# Side-chain swaps in a nanobody against a colicin D C-terminal domain-containing protein

The target is a colicin D C-terminal domain-containing protein from Nostocales.

Target sequence: MTIKYSNKQLLKKFKHAADFGLTGDFNPQRIPEWKNALEAHRISSETLEIMGTFRGRQVIHYFDPKTKLNAIYSEDKDFITAWKLSTQQIQQLETTGNLGGG

Starting nanobody (VHH), numbered sequentially along the chain: QVQLVESGGGLVQAGGSLRLSCAASGASISDYAMTWFRQAPGKEREFVAAVSSPGGYITYLPSVKGRFTISRDNAKNTVYLQMSSLKPEDTAVYYCGGREGGLYVSPERIDYWGQGTQVTVSS

Folding the sequences together gives this model.
């Protein structure tokens, strides 16, 4: 199964790109840069694959405990969202595997 | 060089329990994430449970959460899968997998595999 990044979803979630080190304003030419940052995070040896839910949907979380960054993909490997987690979100993910209300 | 050998499978009635073991040799599992997968005939290998290196993070397939418990004993170089409240749907060959660092639920990320142990749950 191949990871899928739709341009629509990358655009929608670019507001989180600064968490991943992509500072500055959005520009459509930055979509490949955002995609590359997400993929580098996903495959990193520091990133843990955690099965759980996001807003009730079955997902896989790709969570790095050192940076607190989490990227979320559906079971069908579609990119959903990503951001730097708060302390409470980390506690929720670690105890339940669920974010966004279950 | 790392070798994994599963044991503990067998025939059990629905509602029963089994404990699977995965004994490792050739390296210490303390540096490895350890994952259980299962495969029913005609299906792809399905993630069941994983524990990180050296332990601290555990994740489960939703359908087994609350019924199965993964654990590791680094001193015995062994990982376990305690299975309770077994259902006919749990019938499969169970495989132990390993990879240095991390925590992995995808079979393509696994570097070392055991040969499997059969679990059959009768109704």
């Amino acid at each position: 199964m191949t990871i899928k990044y739709s341009n629509k979803q990358l655009l929608k979630k670019f507001k989180h790109a600064a968490d991943f080190g992509l500072t500055g304003d959005f520009n459509p030419q930055r979509i490949p840069e955002w995609k590359n940052a997400l993929e580098a995070h996903r495959i990193s040896s520091e990133t843990l694959e955690i099965m759980g839910t996001f807003r009730g949907r079955q997902v896989i979380h790709y969570f790095d405990p050192k940076t607190k960054l989490n990227a979320i993909y559906s079971e069908d490997k579609d990119f959903i969202t990503a951001w730097k987690l708060s302390t409470q979100q980390i506690q929720q993910l670690e105890t339940t595997g669920n974010l966004g209300g279950g | 060089q790392v070798q994994l050998v599963e044991s503990g499978g067998g025939l059990v009635q629905a509602g029963g329990s089994l404990r699977l073991s995965c004994a490792a040799s050739g390296a210490s599992i303390s540096d490895y994430a350890m994952t259980w997968f299962r495969q029913a005939p005609g299906k792809e290998r399905e993630f069941v449970a994983a524990v990180s290196s050296p332990g601290g993070y555990i994740t489960y397939l939703p359908s087994v959460k609350g019924r199965f418990t993964i654990s590791r004993d680094n001193a015995k170089n062994t990982v376990y899968l305690q299975m309770s409240s077994l259902k006919p749907e749990d019938t499969a060959v169970y495989y132990c997998g390993g990879r240095e660092g991390g925590l992995y639920v995808s079979p393509e990320r696994i570097d070392y595999w055991g040969q499997g142990t059969q679990v059959t749950v009768s109704s």

All structures and effects described here are predictions from a structural model and have not been verified by experiment.

## Asparagine in place of Tyr104

Asparagine in place of the binder's Tyr104 pushes predicted binding sharply downward from the starting design, which serves as the reference. The tyrosine, in CDR3, only grazes the target's Glu49, yet the mutant has no reliable pose. So slight a contact does not explain the loss.

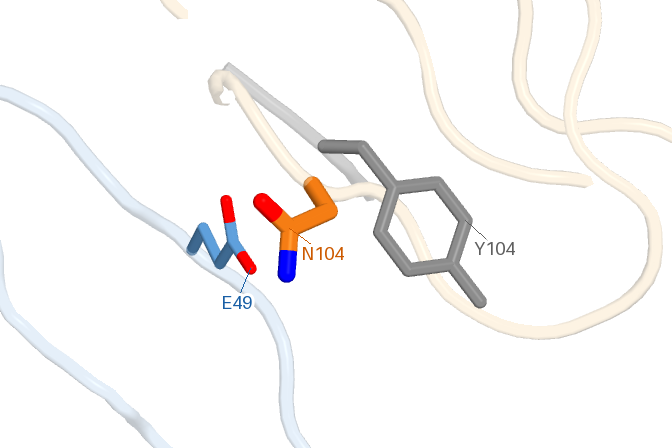
Asparagine in place of Tyr104, laid onto the reference pose near target Glu49, with the old side chain gray, the new one orange and target residues blue. Here and below, any dashes link polar atoms that lie close in one sampled model; the description keeps to bonds found in a majority of the models.

## Histidine in place of Tyr104

With histidine in place of Tyr104, the prediction is much weaker binding than the reference. Histidine keeps an aromatic ring where tyrosine brushes the target's Glu49, but the complex cannot be modelled with confidence. A ring alone is apparently not enough, and the tyrosine stays.

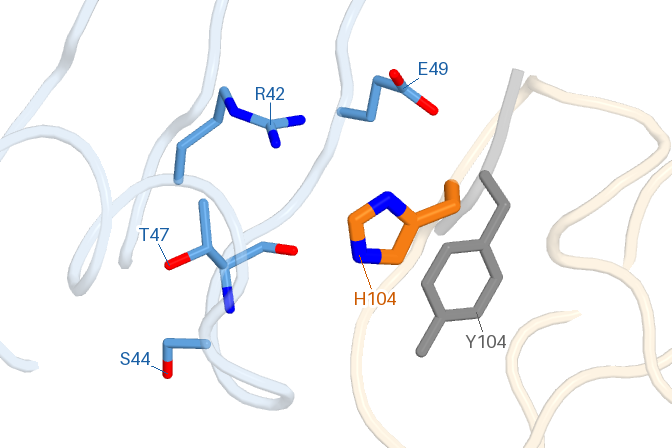
Histidine in place of Tyr104, with target Arg42, Ser44, Thr47 and Glu49.

## Arginine in place of Gly102

For arginine in place of Gly102, computed binding deteriorates greatly relative to the reference. This CDR3 glycine makes glancing contact with the target's Ser45 and Leu48, and the mutant finds no dependable placement. A long side chain may not fit where the binder's backbone runs so near the target.

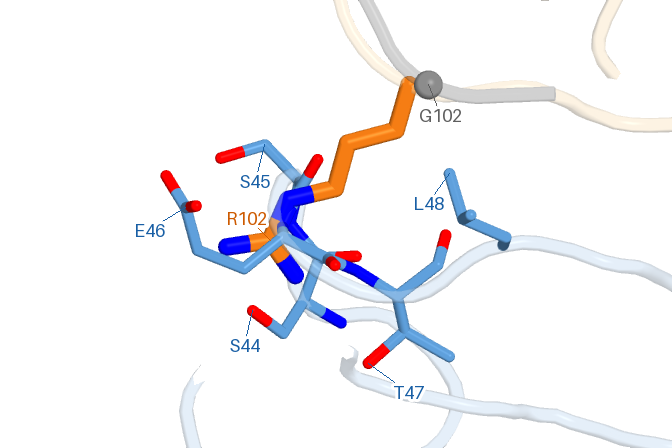
Arginine in place of Gly102, laid onto the reference pose beside target Ser44 through Leu48.

## Aspartate in place of Gly102

Given aspartate in place of Gly102, predicted binding drops far below the reference. The light contact with the target's Ser45 and Leu48 again gives way to an uncertain pose. Since both charges fare badly, limited room or a need for glycine's flexibility is a likelier cause than charge.

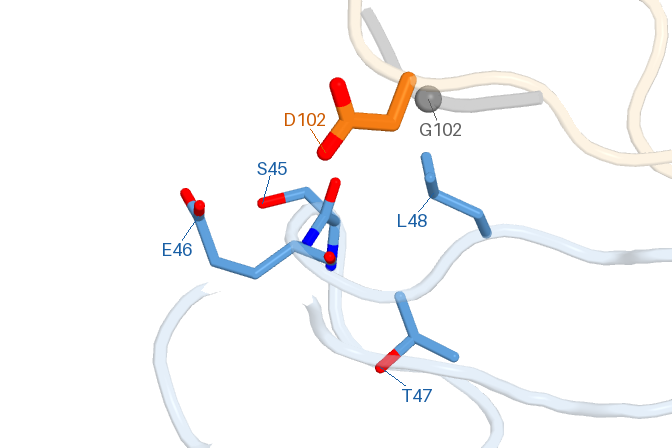
Aspartate in place of Gly102, laid onto the reference pose beside target Ser45 through Leu48.

## Phenylalanine in place of Tyr57

Phenylalanine in place of Tyr57 probably costs affinity, according to the model. In the reference, this CDR2 tyrosine lies against the target's Leu48, Pro65 and Glu94 and hydrogen-bonds to Glu94. Phenylalanine keeps the packing on Leu48 and Glu94 and trades Pro65 for Ile50 and Phe63, but has no hydroxyl for the hydrogen bond. The new nonpolar contacts seem not to repay what is given up, and the swap is dropped.

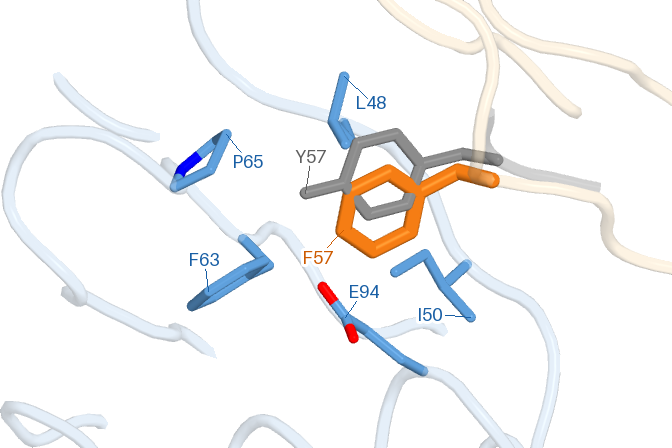
Phenylalanine in place of Tyr57, with target Leu48, Ile50, Phe63, Pro65 and Glu94.

## Glycine in place of Leu103

Glycine in place of Leu103 sends modelled binding steeply down from the reference. The CDR3 leucine rests on the target's Leu48 and forms a main-chain hydrogen bond with Glu49, whereas the mutant has no trustworthy pose. Glycine could in principle keep that bond, so the leucine side chain may help hold the loop in the shape that makes it.

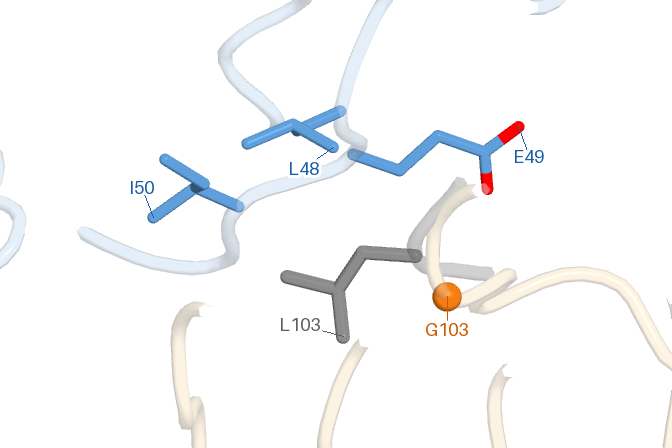
Glycine in place of Leu103, laid onto the reference pose beside target Leu48, Glu49 and Ile50.

## Tryptophan in place of Val105

The prediction for tryptophan in place of Val105 is binding greatly weakened relative to the reference. This CDR3 valine hydrogen-bonds through its backbone to the target's Glu49 and sits against Glu49, Met51 and Ile60. No convincing complex emerges with tryptophan, plausibly because the indole is too large for a site that suits a compact, branched side chain.

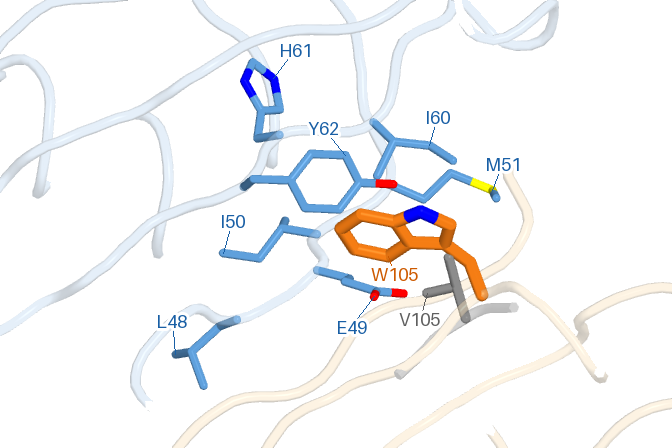
Tryptophan in place of Val105, laid onto the reference pose near target Glu49, Met51, Ile60 and Tyr62.

## Lysine in place of Tyr104

For lysine in place of Tyr104, predicted binding improves greatly, and this mutant becomes the reference. Where tyrosine merely skims the target's Glu49, lysine packs against Ser45 and Glu49 and hydrogen-bonds to the backbone of Ser44 and Thr47. Its long chain probably delivers a positive amine to the carbonyl oxygens of this target loop, which the shorter asparagine and histidine could not readily do.

The rest of the interface adjusts. The binder's Arg99 and Arg109 gain hydrogen bonds to the target backbone at Ser45 and Ile43, respectively. Binder Tyr57 picks up target Phe63 but loses its hydrogen bond to Glu94, while binder Pro62 and Val105 come away from target Met51 and Ile60, respectively.

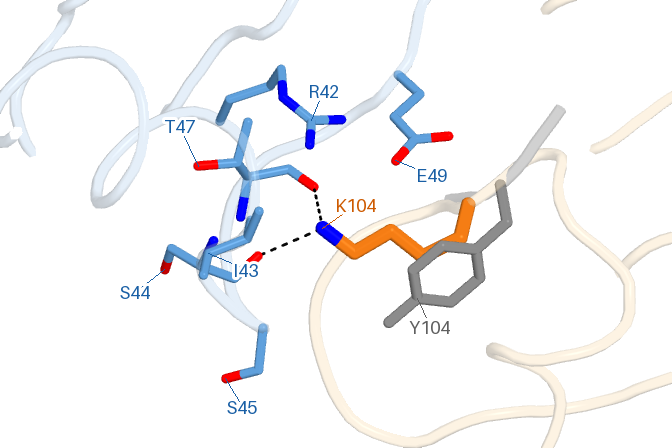
Lysine in place of Tyr104, with target Arg42, Ile43, Ser44, Ser45, Thr47 and Glu49.

## Glycine in place of Leu103, with Lys104

Given glycine in place of Leu103, computed binding falls far below the new reference. The leucine still contacts the target's Leu48 and pairs its backbone with Glu49, and removing its side chain again leaves the pose unresolved. The hydrogen bonds from the neighboring Lys104 do not appear to compensate.

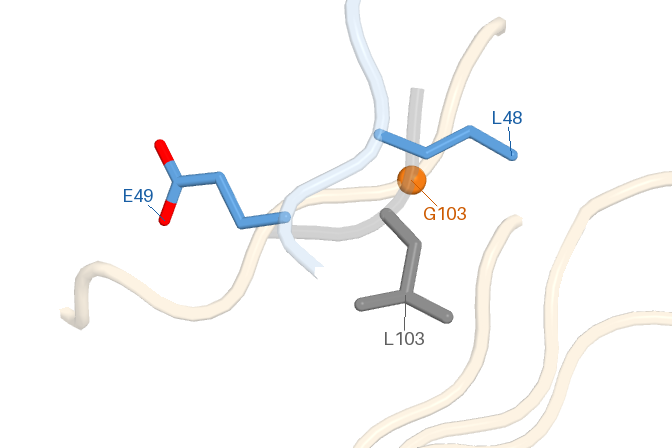
Glycine in place of Leu103, laid onto the reference pose beside target Leu48 and Glu49.

## Tyrosine in place of Gly102

Tyrosine in place of Gly102 reads as a large probable loss of affinity in the model. In the current reference, the glycine forms a main-chain hydrogen bond with the target's Ser45. Tyrosine gives this up and lies against Glu46, Thr47, Leu48 and Pro65.

The binder's Arg99 and Lys104 also lose hold of target Ser45, and its Leu103 leaves Leu48. There are gains, including a salt bridge from binder Lys104 to target Glu49 and the restored hydrogen bond from Tyr57 to target Glu94. These seem to count for less than the close fit of CDR3 around Ser45.

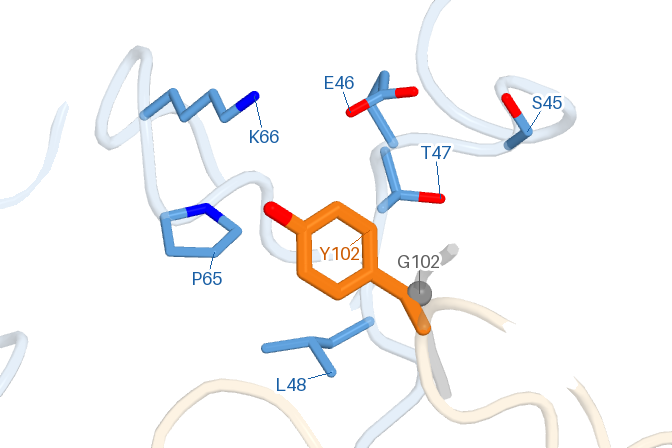
Tyrosine in place of Gly102, with target Ser45 through Leu48, Pro65 and Lys66.

## Arginine in place of Tyr57

Arginine in place of Tyr57 pushes predicted binding far below the reference. The tyrosine packs against the target's Leu48, Phe63 and Glu94. Arginine touches Leu48 and Pro65 and forms a salt bridge with Glu94, but abandons Phe63. The binder's Pro62 regains target Met51, while its Arg99 and Leu103 lose target Ser45 and Leu48, respectively. A charge pair is apparently a poor substitute for an aromatic ring on this largely nonpolar patch.

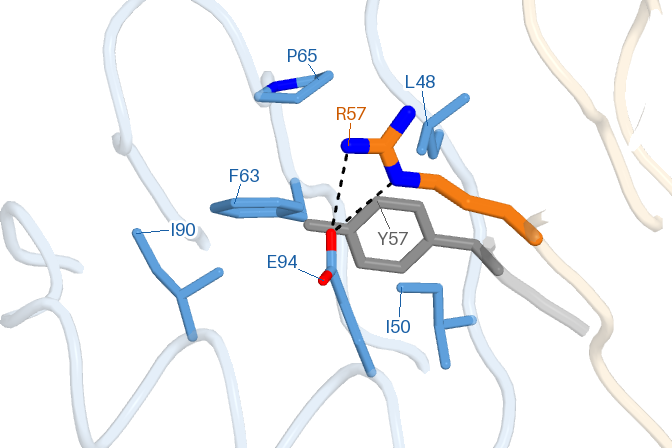
Arginine in place of Tyr57, with target Leu48, Ile50, Phe63, Pro65, Ile90 and Glu94.

## Alanine in place of Gly102

With alanine in place of Gly102, the model calls binding weaker than the reference, though the penalty is smaller than for tyrosine. Alanine contacts the target's Glu46, Thr47 and Leu48 but loses the main-chain bond to Ser45. Once more, the binder's Arg99 and Lys104 release Ser45 and its Leu103 releases Leu48. Even a methyl group seems enough to shift the loop.

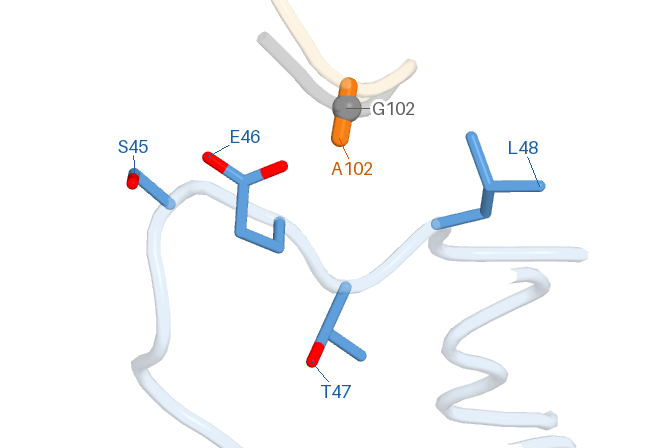
Alanine in place of Gly102, with target Ser45 through Leu48.

## Arginine in place of Leu103

For arginine in place of Leu103, modelled binding deteriorates severely relative to the reference. Leucine's contact with the target's Leu48 and its backbone bond to Glu49 give way to a complex that cannot be placed reliably. Together with the glycine mutants, this suggests that the position prefers a medium-sized nonpolar side chain.

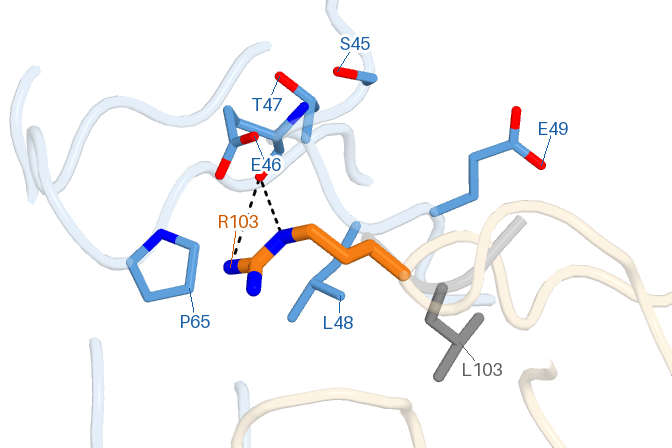
Arginine in place of Leu103, with target Ser45 through Glu49 and Pro65.

## Aspartate in place of Lys104

Given aspartate in place of Lys104, predicted binding drops steeply from the reference, and no credible pose remains. Lysine hydrogen-bonds to the target backbone at Ser44 and Thr47 and lies along Ser45 and Glu49. A short carboxylate cannot donate those bonds and may be repelled by Glu49, consistent with a site that favors length and positive charge.

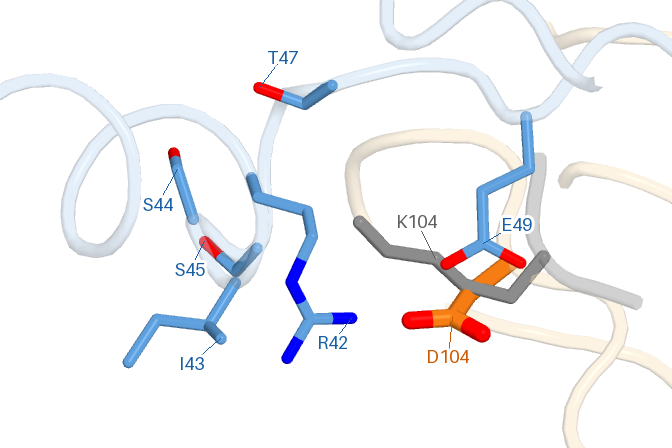
Aspartate in place of Lys104, laid onto the reference pose near target Ser44, Ser45, Thr47 and Glu49.

## Asparagine in place of Gly102

Asparagine in place of Gly102 probably brings a large loss in computed affinity. It exchanges glycine's bond to the target's Ser45 for one to the backbone of Glu46, and packs against Glu46 and Leu48. The binder's Tyr57 and Lys104 add hydrogen bonds to target Glu94 and Thr47, respectively. However, its Arg99, Leu103 and Lys104 lose the same contacts as with alanine and tyrosine, again suggesting that a side chain here unseats CDR3. Glycine is retained.

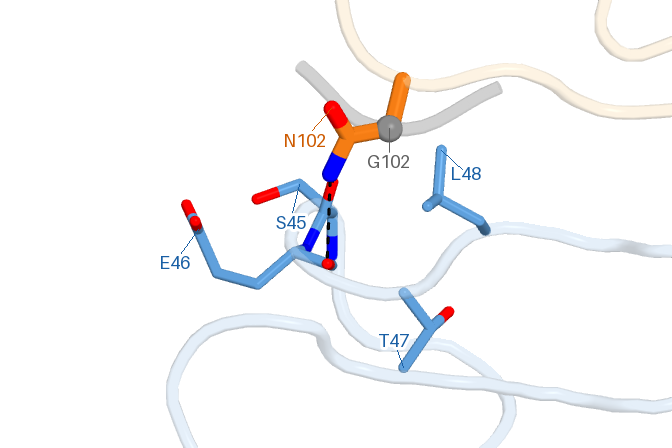
Asparagine in place of Gly102, with target Ser45 through Leu48.

## Tryptophan in place of Tyr57

Tryptophan in place of Tyr57 pushes predicted binding upward from the reference, and the swap is kept alongside Lys104. It preserves tyrosine's packing against the target's Leu48, Phe63 and Glu94 and extends it to Ile50, Ile90 and Leu93. The broad indole appears to span the nonpolar surface between the target's strands and a helix, reaching Ile90 and Leu93 as neither phenylalanine nor arginine does.

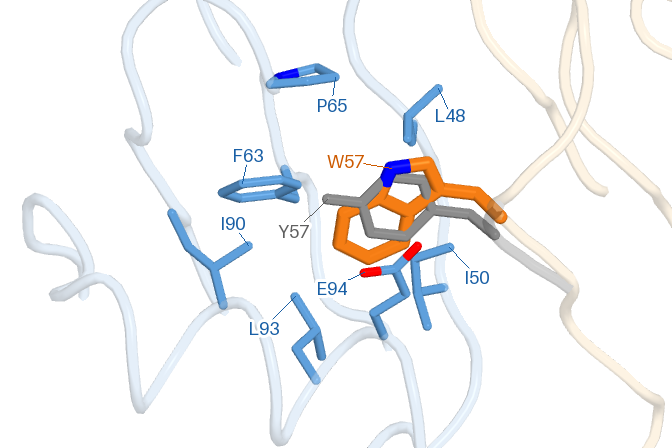
Tryptophan in place of Tyr57, with target Leu48, Ile50, Phe63, Pro65, Ile90, Leu93 and Glu94.

## The resulting design and the target's preferences

The best design carries lysine in place of Tyr104 and tryptophan in place of Tyr57. It is predicted to bind far better than the starting nanobody, with a confidently modelled interface.

Final sequence: QVQLVESGGGLVQAGGSLRLSCAASGASISDYAMTWFRQAPGKEREFVAAVSSPGGWITYLPSVKGRFTISRDNAKNTVYLQMSSLKPEDTAVYYCGGREGGLKVSPERIDYWGQGTQVTVSS

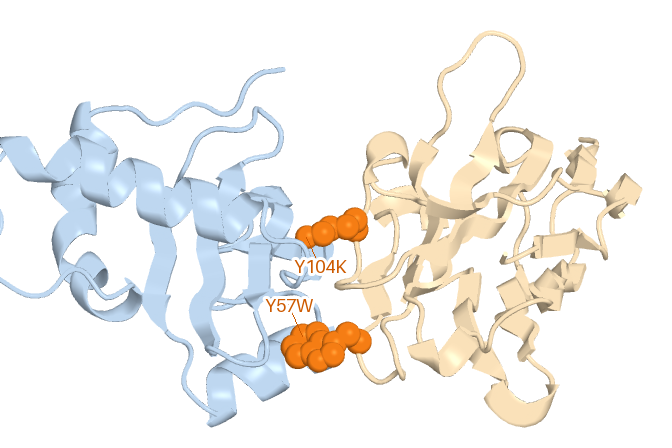
The whole final complex, with the target pale blue, the binder pale orange and the side chains that differ from the start as orange spheres.

The predictions favor a binder that grips the target's backbone from Ile43 to Glu49 with CDR3. Binder position 104 does best with lysine, which bonds to the target loop, supported by Arg99 and Arg109. Position 102 favors glycine, whose backbone meets target Ser45. Leu103 and Val105 supply backbone hydrogen bonds to target Glu49, and keeping these aliphatic residues is favored, although Leu103 no longer packs against Leu48 in the final model.

In CDR2, the predictions favor a large aromatic side chain at position 57, with tryptophan covering the target's nonpolar patch around Leu48, Ile50, Phe63, Ile90 and Leu93. The binder's Thr59 and framework residues Phe47, Pro62 and Lys65 complete the interface, but their preferences are untested.

The modelled results argue against adding a side chain at binder position 102, and against glycine or arginine at 103, short polar or acidic residues at 104, tryptophan at 105, and phenylalanine or arginine at 57. They also caution against pursuing salt bridges to the target's Glu49 or Glu94 at the expense of CDR3's fit around Ser45.